The starting design is a 112-residue nanobody that sits against a mostly helical surface of the bacterial ribonuclease VapC. All structures and binding effects described here come from computational prediction, not measurement.

Target sequence: MIHLDTSVLVDALTGPRRSARALRRAIEQGERILLSTLVVYEWLRGPRSDEELAAQEALFPRESAVAFGREEAALAATLYRAVRRPRGREIDLAVAACAITHGAQFWTLNSEDFRDVPELALFAPGGA

Starting nanobody: EVQLVESGGGLVQAGGSLRLSCVASGIDISDFLLAWYRQPPGNERDWVATIYRDRTYYADSVKGRFTVSRDNAKNTLYLQMNSLEPEDTATYYCWDDEFDIWGQGTLVTVSS

Numbering is sequential along each chain, not by an antibody scheme. The binder's CDR3 faces the target's basic R17, R21 and R24. Binder L33, Y52 and Y57 cover a nonpolar patch of target A54, A55, A58 and L59, while framework Y37 and W47 reach target E51. Each step modifies the parent sequence, meaning the best design so far.

## Step 1

Problem: Does L33F+F99E+D100W make the binder–target association less stable?

Solution: Yes, it is predicted to be far less stable. In the parent, L33 touches target A55 and L59, F99 lies against target R21, and D100 pairs with target R17. The variant has no reliable pose, so its contacts cannot explain the loss.

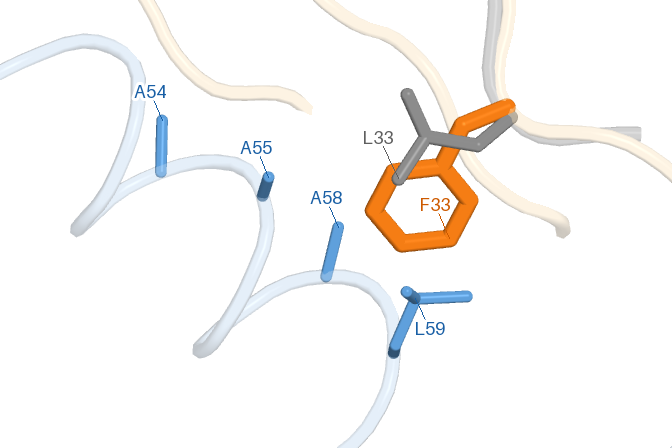
L33F overlaid on the parent pose near target A55 and L59, with the old side chain gray, the new one orange and target residues blue. Here and below, any dashes link polar atoms that lie close in one sampled model; a bond that most other predictions lack is treated as absent in the text.

## Step 2

Problem: What is the likely effect of L33S+Y52H+F99I?

Solution: Likely a large loss in binding. The variant cannot be placed with confidence. Binder L33 and Y52 normally cover target A55, A58 and L59, and smaller, more polar replacements may suit that greasy surface poorly, though F99I could also contribute.

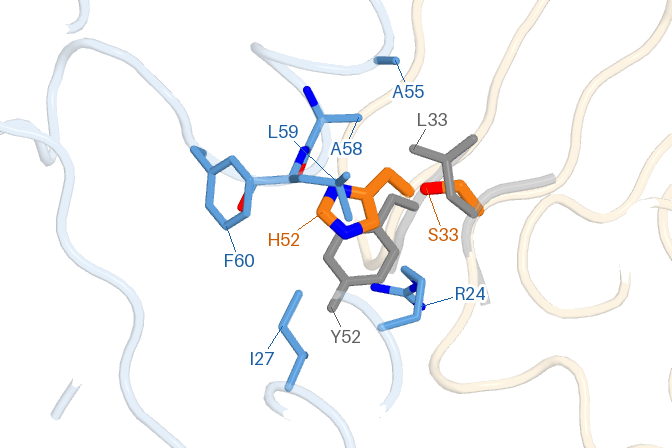
Y52H and L33S overlaid on the parent pose near target A55, A58 and L59.

## Step 3

Problem: Would you expect D31H+Y57R+D97N to help this binder engage the target?

Solution: No, it is expected to hinder engagement. Binder R57 gains a salt bridge to target E57 but leaves A58. Binder N97 gives up salt bridges to target R17 and R24, and H31 trades a backbone hydrogen bond to target R24 for contact with E28. The gains apparently fail to cover the losses.

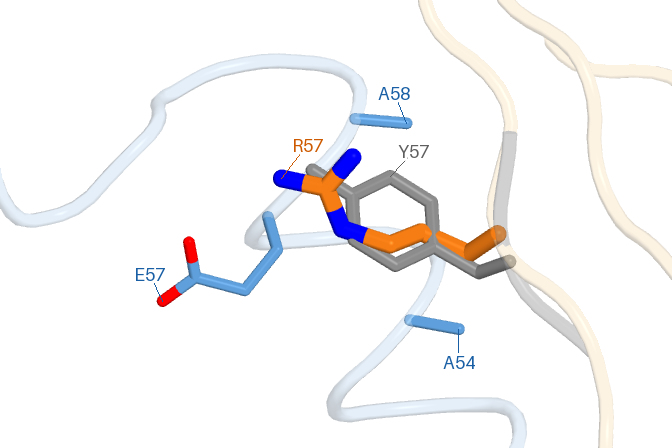
Y57R beside target A54, E57 and A58.

## Step 4

Problem: Does R53K+W95Y+F99Y help or hurt?

Solution: It hurts predicted binding. Binder Y95 hydrogen-bonds to target R17 where tryptophan lay against it, Y99 loses target R21, and K53 makes no lasting contact. Two backbone hydrogen bonds also disappear. Broad rings against these arginines may be worth more than one added polar bond.

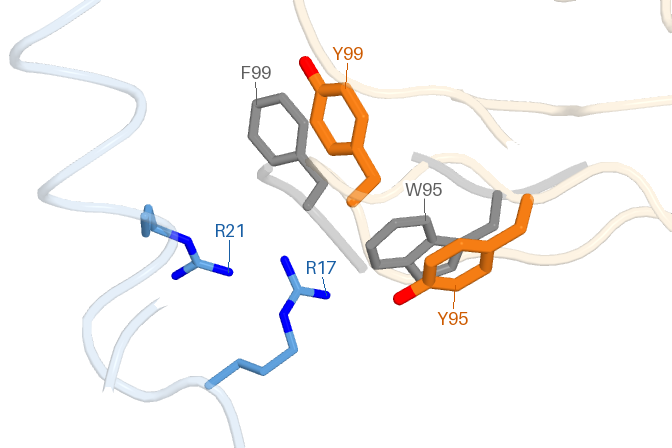
W95Y and F99Y beside target R17 and R21.

## Step 5

Problem: Should Y52R+E98T+D100E be considered a downgrade from the parent sequence?

Solution: Yes, a large predicted downgrade. Binder R52 still touches target A58 and L59, but brings a charge to a nonpolar patch, a plausible cost. Neighbouring binder R55 loses its hold on target A58. Binder T98 stays against target R24, while the salt bridge from position 100 moves from target R17 to R21.

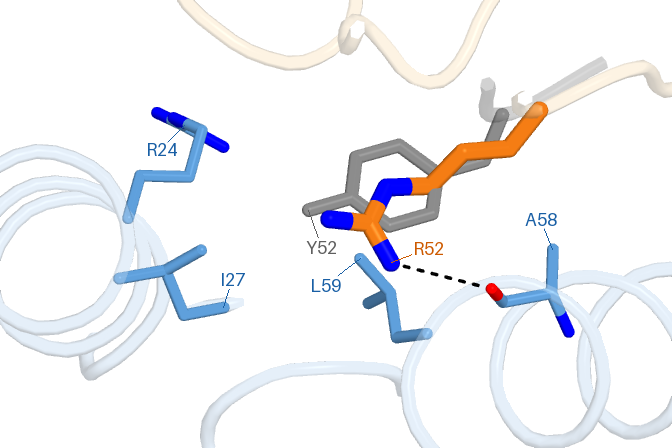
Y52R among target R24, I27, A58 and L59.

## Step 6

Problem: Does D31F+Y52F+D97N make the association less stable?

Solution: No, the modelled association becomes more stable, and this variant becomes the parent sequence. Binder F31 rests against target E28, replacing a backbone hydrogen bond to R24. Binder F52, lacking tyrosine's hydroxyl, keeps target A58 and L59 and adds I27. Binder N97 exchanges its salt bridges for hydrogen bonds to target R17 and the A12 backbone, and two like-charge encounters elsewhere disappear.

Better nonpolar coverage may explain the gain. D97N also appears in the unfavourable step 3, so the credit belongs to the combination.

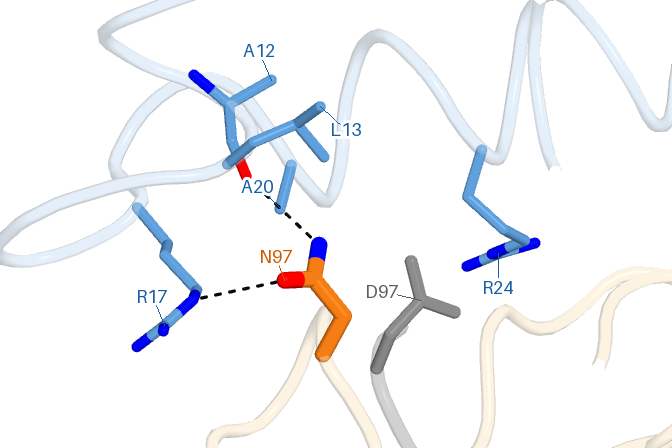
D97N beside target A12, R17 and R24.

## Step 7

Problem: What is the likely effect of F31E+N97E+F99E?

Solution: Likely a large loss in binding. Binder E97 and E99 form salt bridges with target R17, R21 and R24. However, the hydrogen bond to the target A12 backbone goes, binder E31 leaves target E28, and binder F52 loses target I27. Charge matching seems a poor substitute for that fit.

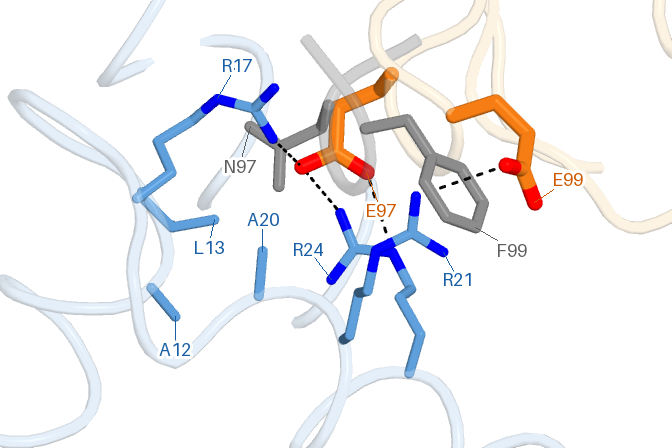
N97E and F99E facing target R17, R21 and R24.

## Step 8

Problem: Would you expect F31T+F32K+W95Y to help engagement?

Solution: No, it is predicted to hinder engagement severely. Binder T31 only grazes target E28, and K32 pairs with that glutamate instead of resting on target R24. Binder Y95 again swaps packing for a hydrogen bond to target R17. Giving up three aromatic contacts probably outweighs the polar gains.

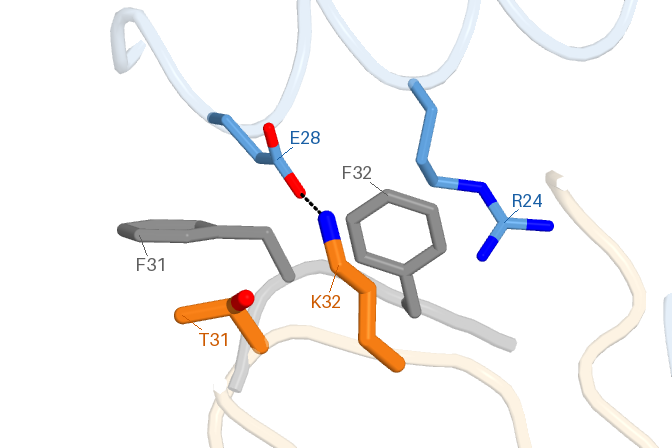
F31T and F32K beside target R24 and E28.

## Step 9

Problem: Does F31D+F52V+R53L help or hurt?

Solution: It hurts badly in the prediction, and no dependable pose emerges. Binder D31 would put an acid near target E28, and valine may be too short to span target I27, A58 and L59 as binder F52 does. Both ideas rest on the parent's contacts alone.

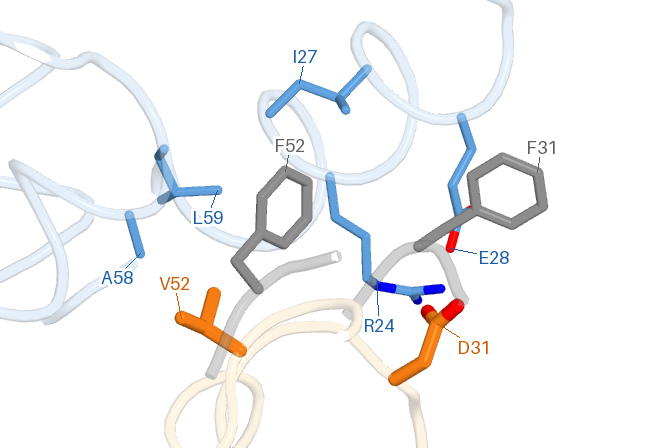
F52V and F31D overlaid on the parent pose near target I27, E28, A58 and L59.

## Step 10

Problem: Is F32L+F52L+Y57V a downgrade from the parent sequence?

Solution: No, it is a predicted upgrade and becomes the new parent. Binder L52 keeps target A58 and L59 while releasing I27, and V57 covers target A54, E57 and A58 as tyrosine did. Binder L32 only brushes target R24, but F31 now spreads across target R24, I27 and E28.

Aliphatic side chains seem sufficient against the alanine-rich helix, and the smaller residue 32 may let F31 settle in. No single substitution is isolated.

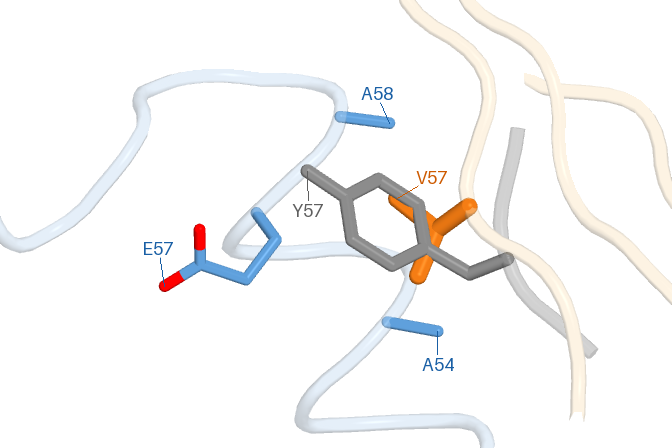
Y57V against target A54, E57 and A58.

## Step 11

Problem: Does L33S+L52V+W95V make the association less stable?

Solution: Yes, the computed association is far less stable, with no trustworthy pose. All three side chains shrink, which would plausibly thin the packing of binder 33 on target A55, binder 52 on target A58 and L59, and binder 95 on target R17.

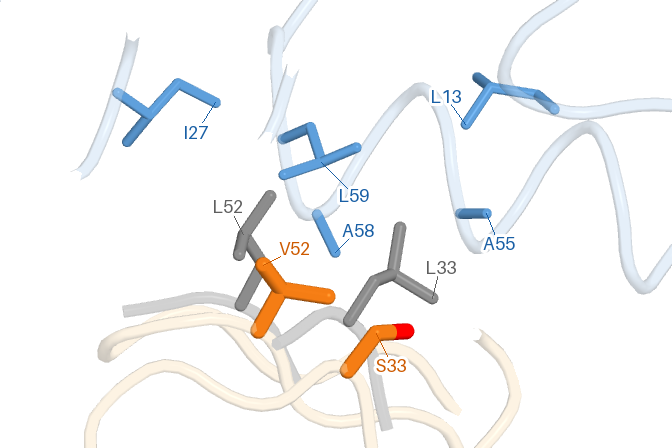
L52V and L33S overlaid on the parent pose near target A55, A58 and L59.

## Step 12

Problem: What is the likely effect of W95R+N97Y+E98W?

Solution: Likely a large loss in binding. Binder R95 pairs with target E51 but sits near the like-charged target R17. Binder Y97 and W98 find new packing, yet lose the hydrogen bond to target A12 and the salt bridge to R24. Binder F31 also leaves target R24 and I27. Repulsion and crowding are plausible causes.

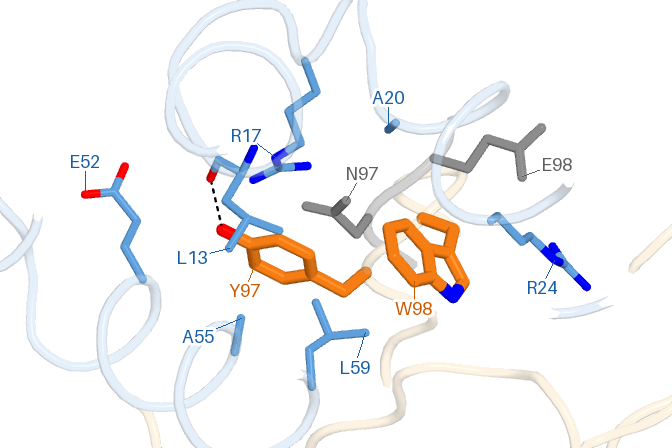
E98W and N97Y among target L13, R17, A20, R24 and L59.

## Step 13

Problem: Would you expect F31E+L32F+L52R to help engagement?

Solution: No, engagement is expected to suffer greatly. Binder F32 gains target L23, R24 and L59, but E31 retains only target E28, another acid. Binder R52 again sets a charge against target A58 and L59. These mismatches may overwhelm the added packing.

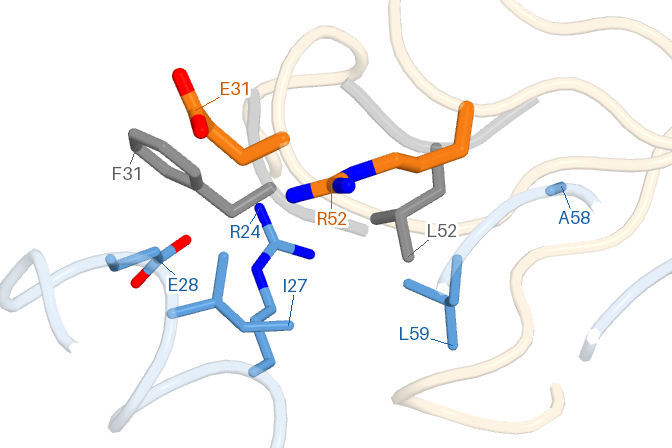
L52R and F31E beside target I27, E28, A58 and L59.

## Step 14

Problem: Does L52D+N97S+D100R help or hurt?

Solution: It greatly hurts predicted binding, leaving the pose uncertain. Judging from the parent, binder D52 would put a charge on target A58 and L59, S97 might fall short of the target A12 backbone, and R100 would turn attraction to target R17 into repulsion.

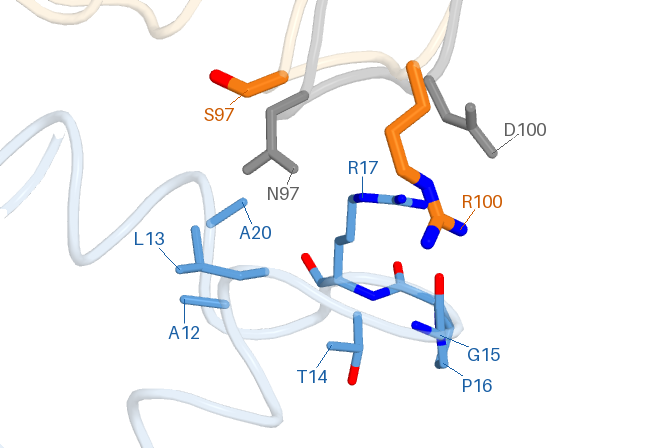
N97S and D100R overlaid on the parent pose near target A12, R17 and A20.

## Step 15

Problem: Should T50P+N97S+E98R count as a downgrade?

Solution: Yes, a large predicted downgrade, with no reliable pose to explain it. Binder E98 pairs with target R24 in the parent, so arginine there could be repelled. Proline may distort the strand where binder T50 meets target A54, and S97 may lose asparagine's hydrogen bonds.

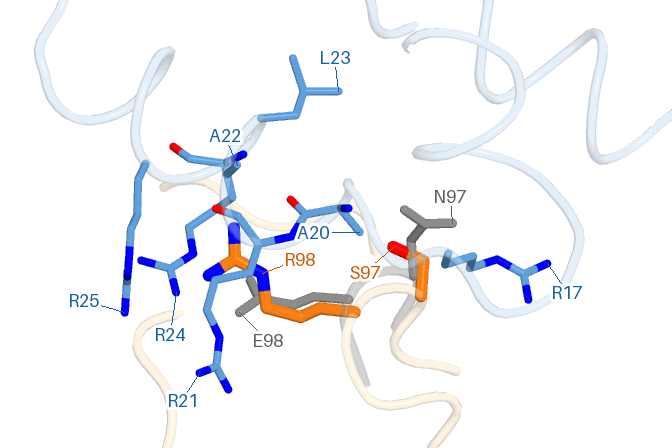
E98R and N97S overlaid on the parent pose near target R17, R21 and R24.

## Step 16

Problem: Does F31E+E98D+D100Y make the association less stable?

Solution: Yes, it is predicted to be far less stable, and the binder shifts. Binder D98 preserves the salt bridge to target R24, but Y100 replaces the one to target R17 with a hydrogen bond and packing. Binder E31 offers only a backbone hydrogen bond to target R24, probably a poor exchange for the ring's broad contact.

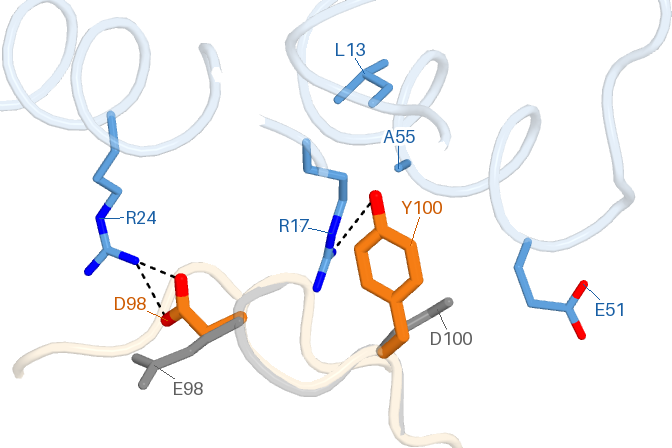
E98D and D100Y near target R17, R24 and E51, with the parent overlaid on the variant's pose.

## Step 17

Problem: What is the likely effect of F31L+L32F+T50D?

Solution: Likely a large loss in binding. No convincing pose emerges, so any reason is tentative. Binder D50 would place a charge against target A54, on an already acidic helix, and leucine may cover target R24, I27 and E28 less well than binder F31.

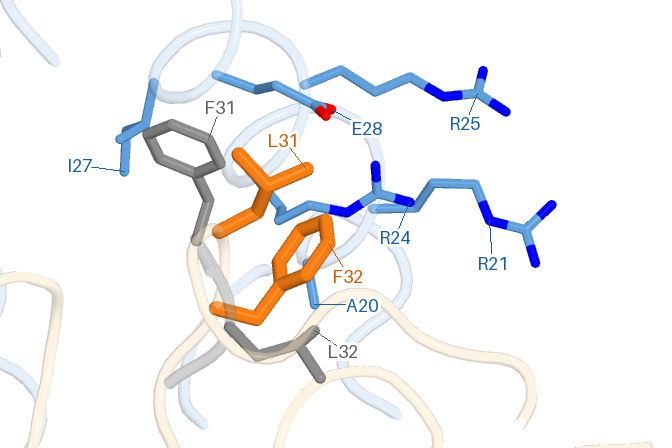
F31L and L32F overlaid on the parent pose near target R24, I27 and E28.

## The resulting design

The best design comes from step 10 and carries D31F+F32L+Y52L+Y57V+D97N relative to the start. It is predicted to bind far better than the starting nanobody, with a confidently modelled interface.

Final sequence: EVQLVESGGGLVQAGGSLRLSCVASGIDISFLLLAWYRQPPGNERDWVATILRDRTVYADSVKGRFTVSRDNAKNTLYLQMNSLEPEDTATYYCWDNEFDIWGQGTLVTVSS

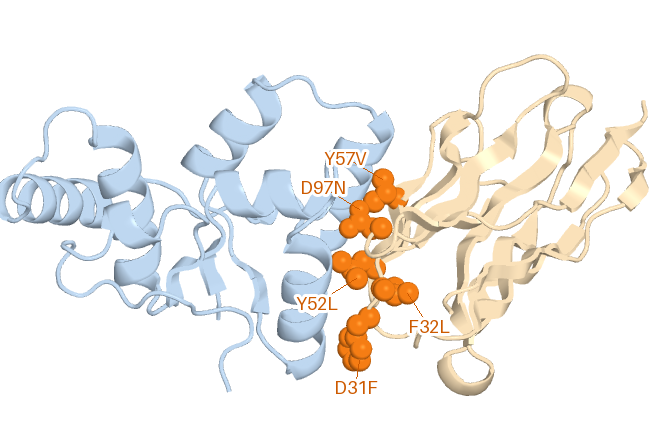
The final complex, with the target pale blue, the binder pale orange and side chains that differ from the start as orange spheres.

Because substitutions come in groups, the preferences at individual positions are inferences. Against target A54, A55, A58 and L59, the predictions favor uncharged packing from binder L33, W47, T50, V57 and leucine or phenylalanine at 52, with binder R55 hydrogen-bonding to the target backbone at the helix end. Across target R24, I27 and E28, they favor phenylalanine at binder 31.

Around the target's arginines, they favor a mixed CDR3: W95 lying against target R17, neutral N97 bonding to target R17 and the A12 backbone, and acidic E98 and D100 pairing with target R24 and R17, respectively.

The predictions disfavor combinations that put charge at binder 50 or 52, acid at 31, or arginine at 95, 98 or 100, as well as those that shrink 33 or 95 or cut 52 down to valine. On this target, extra salt bridges do not appear to repay the loss of well-fitted packing.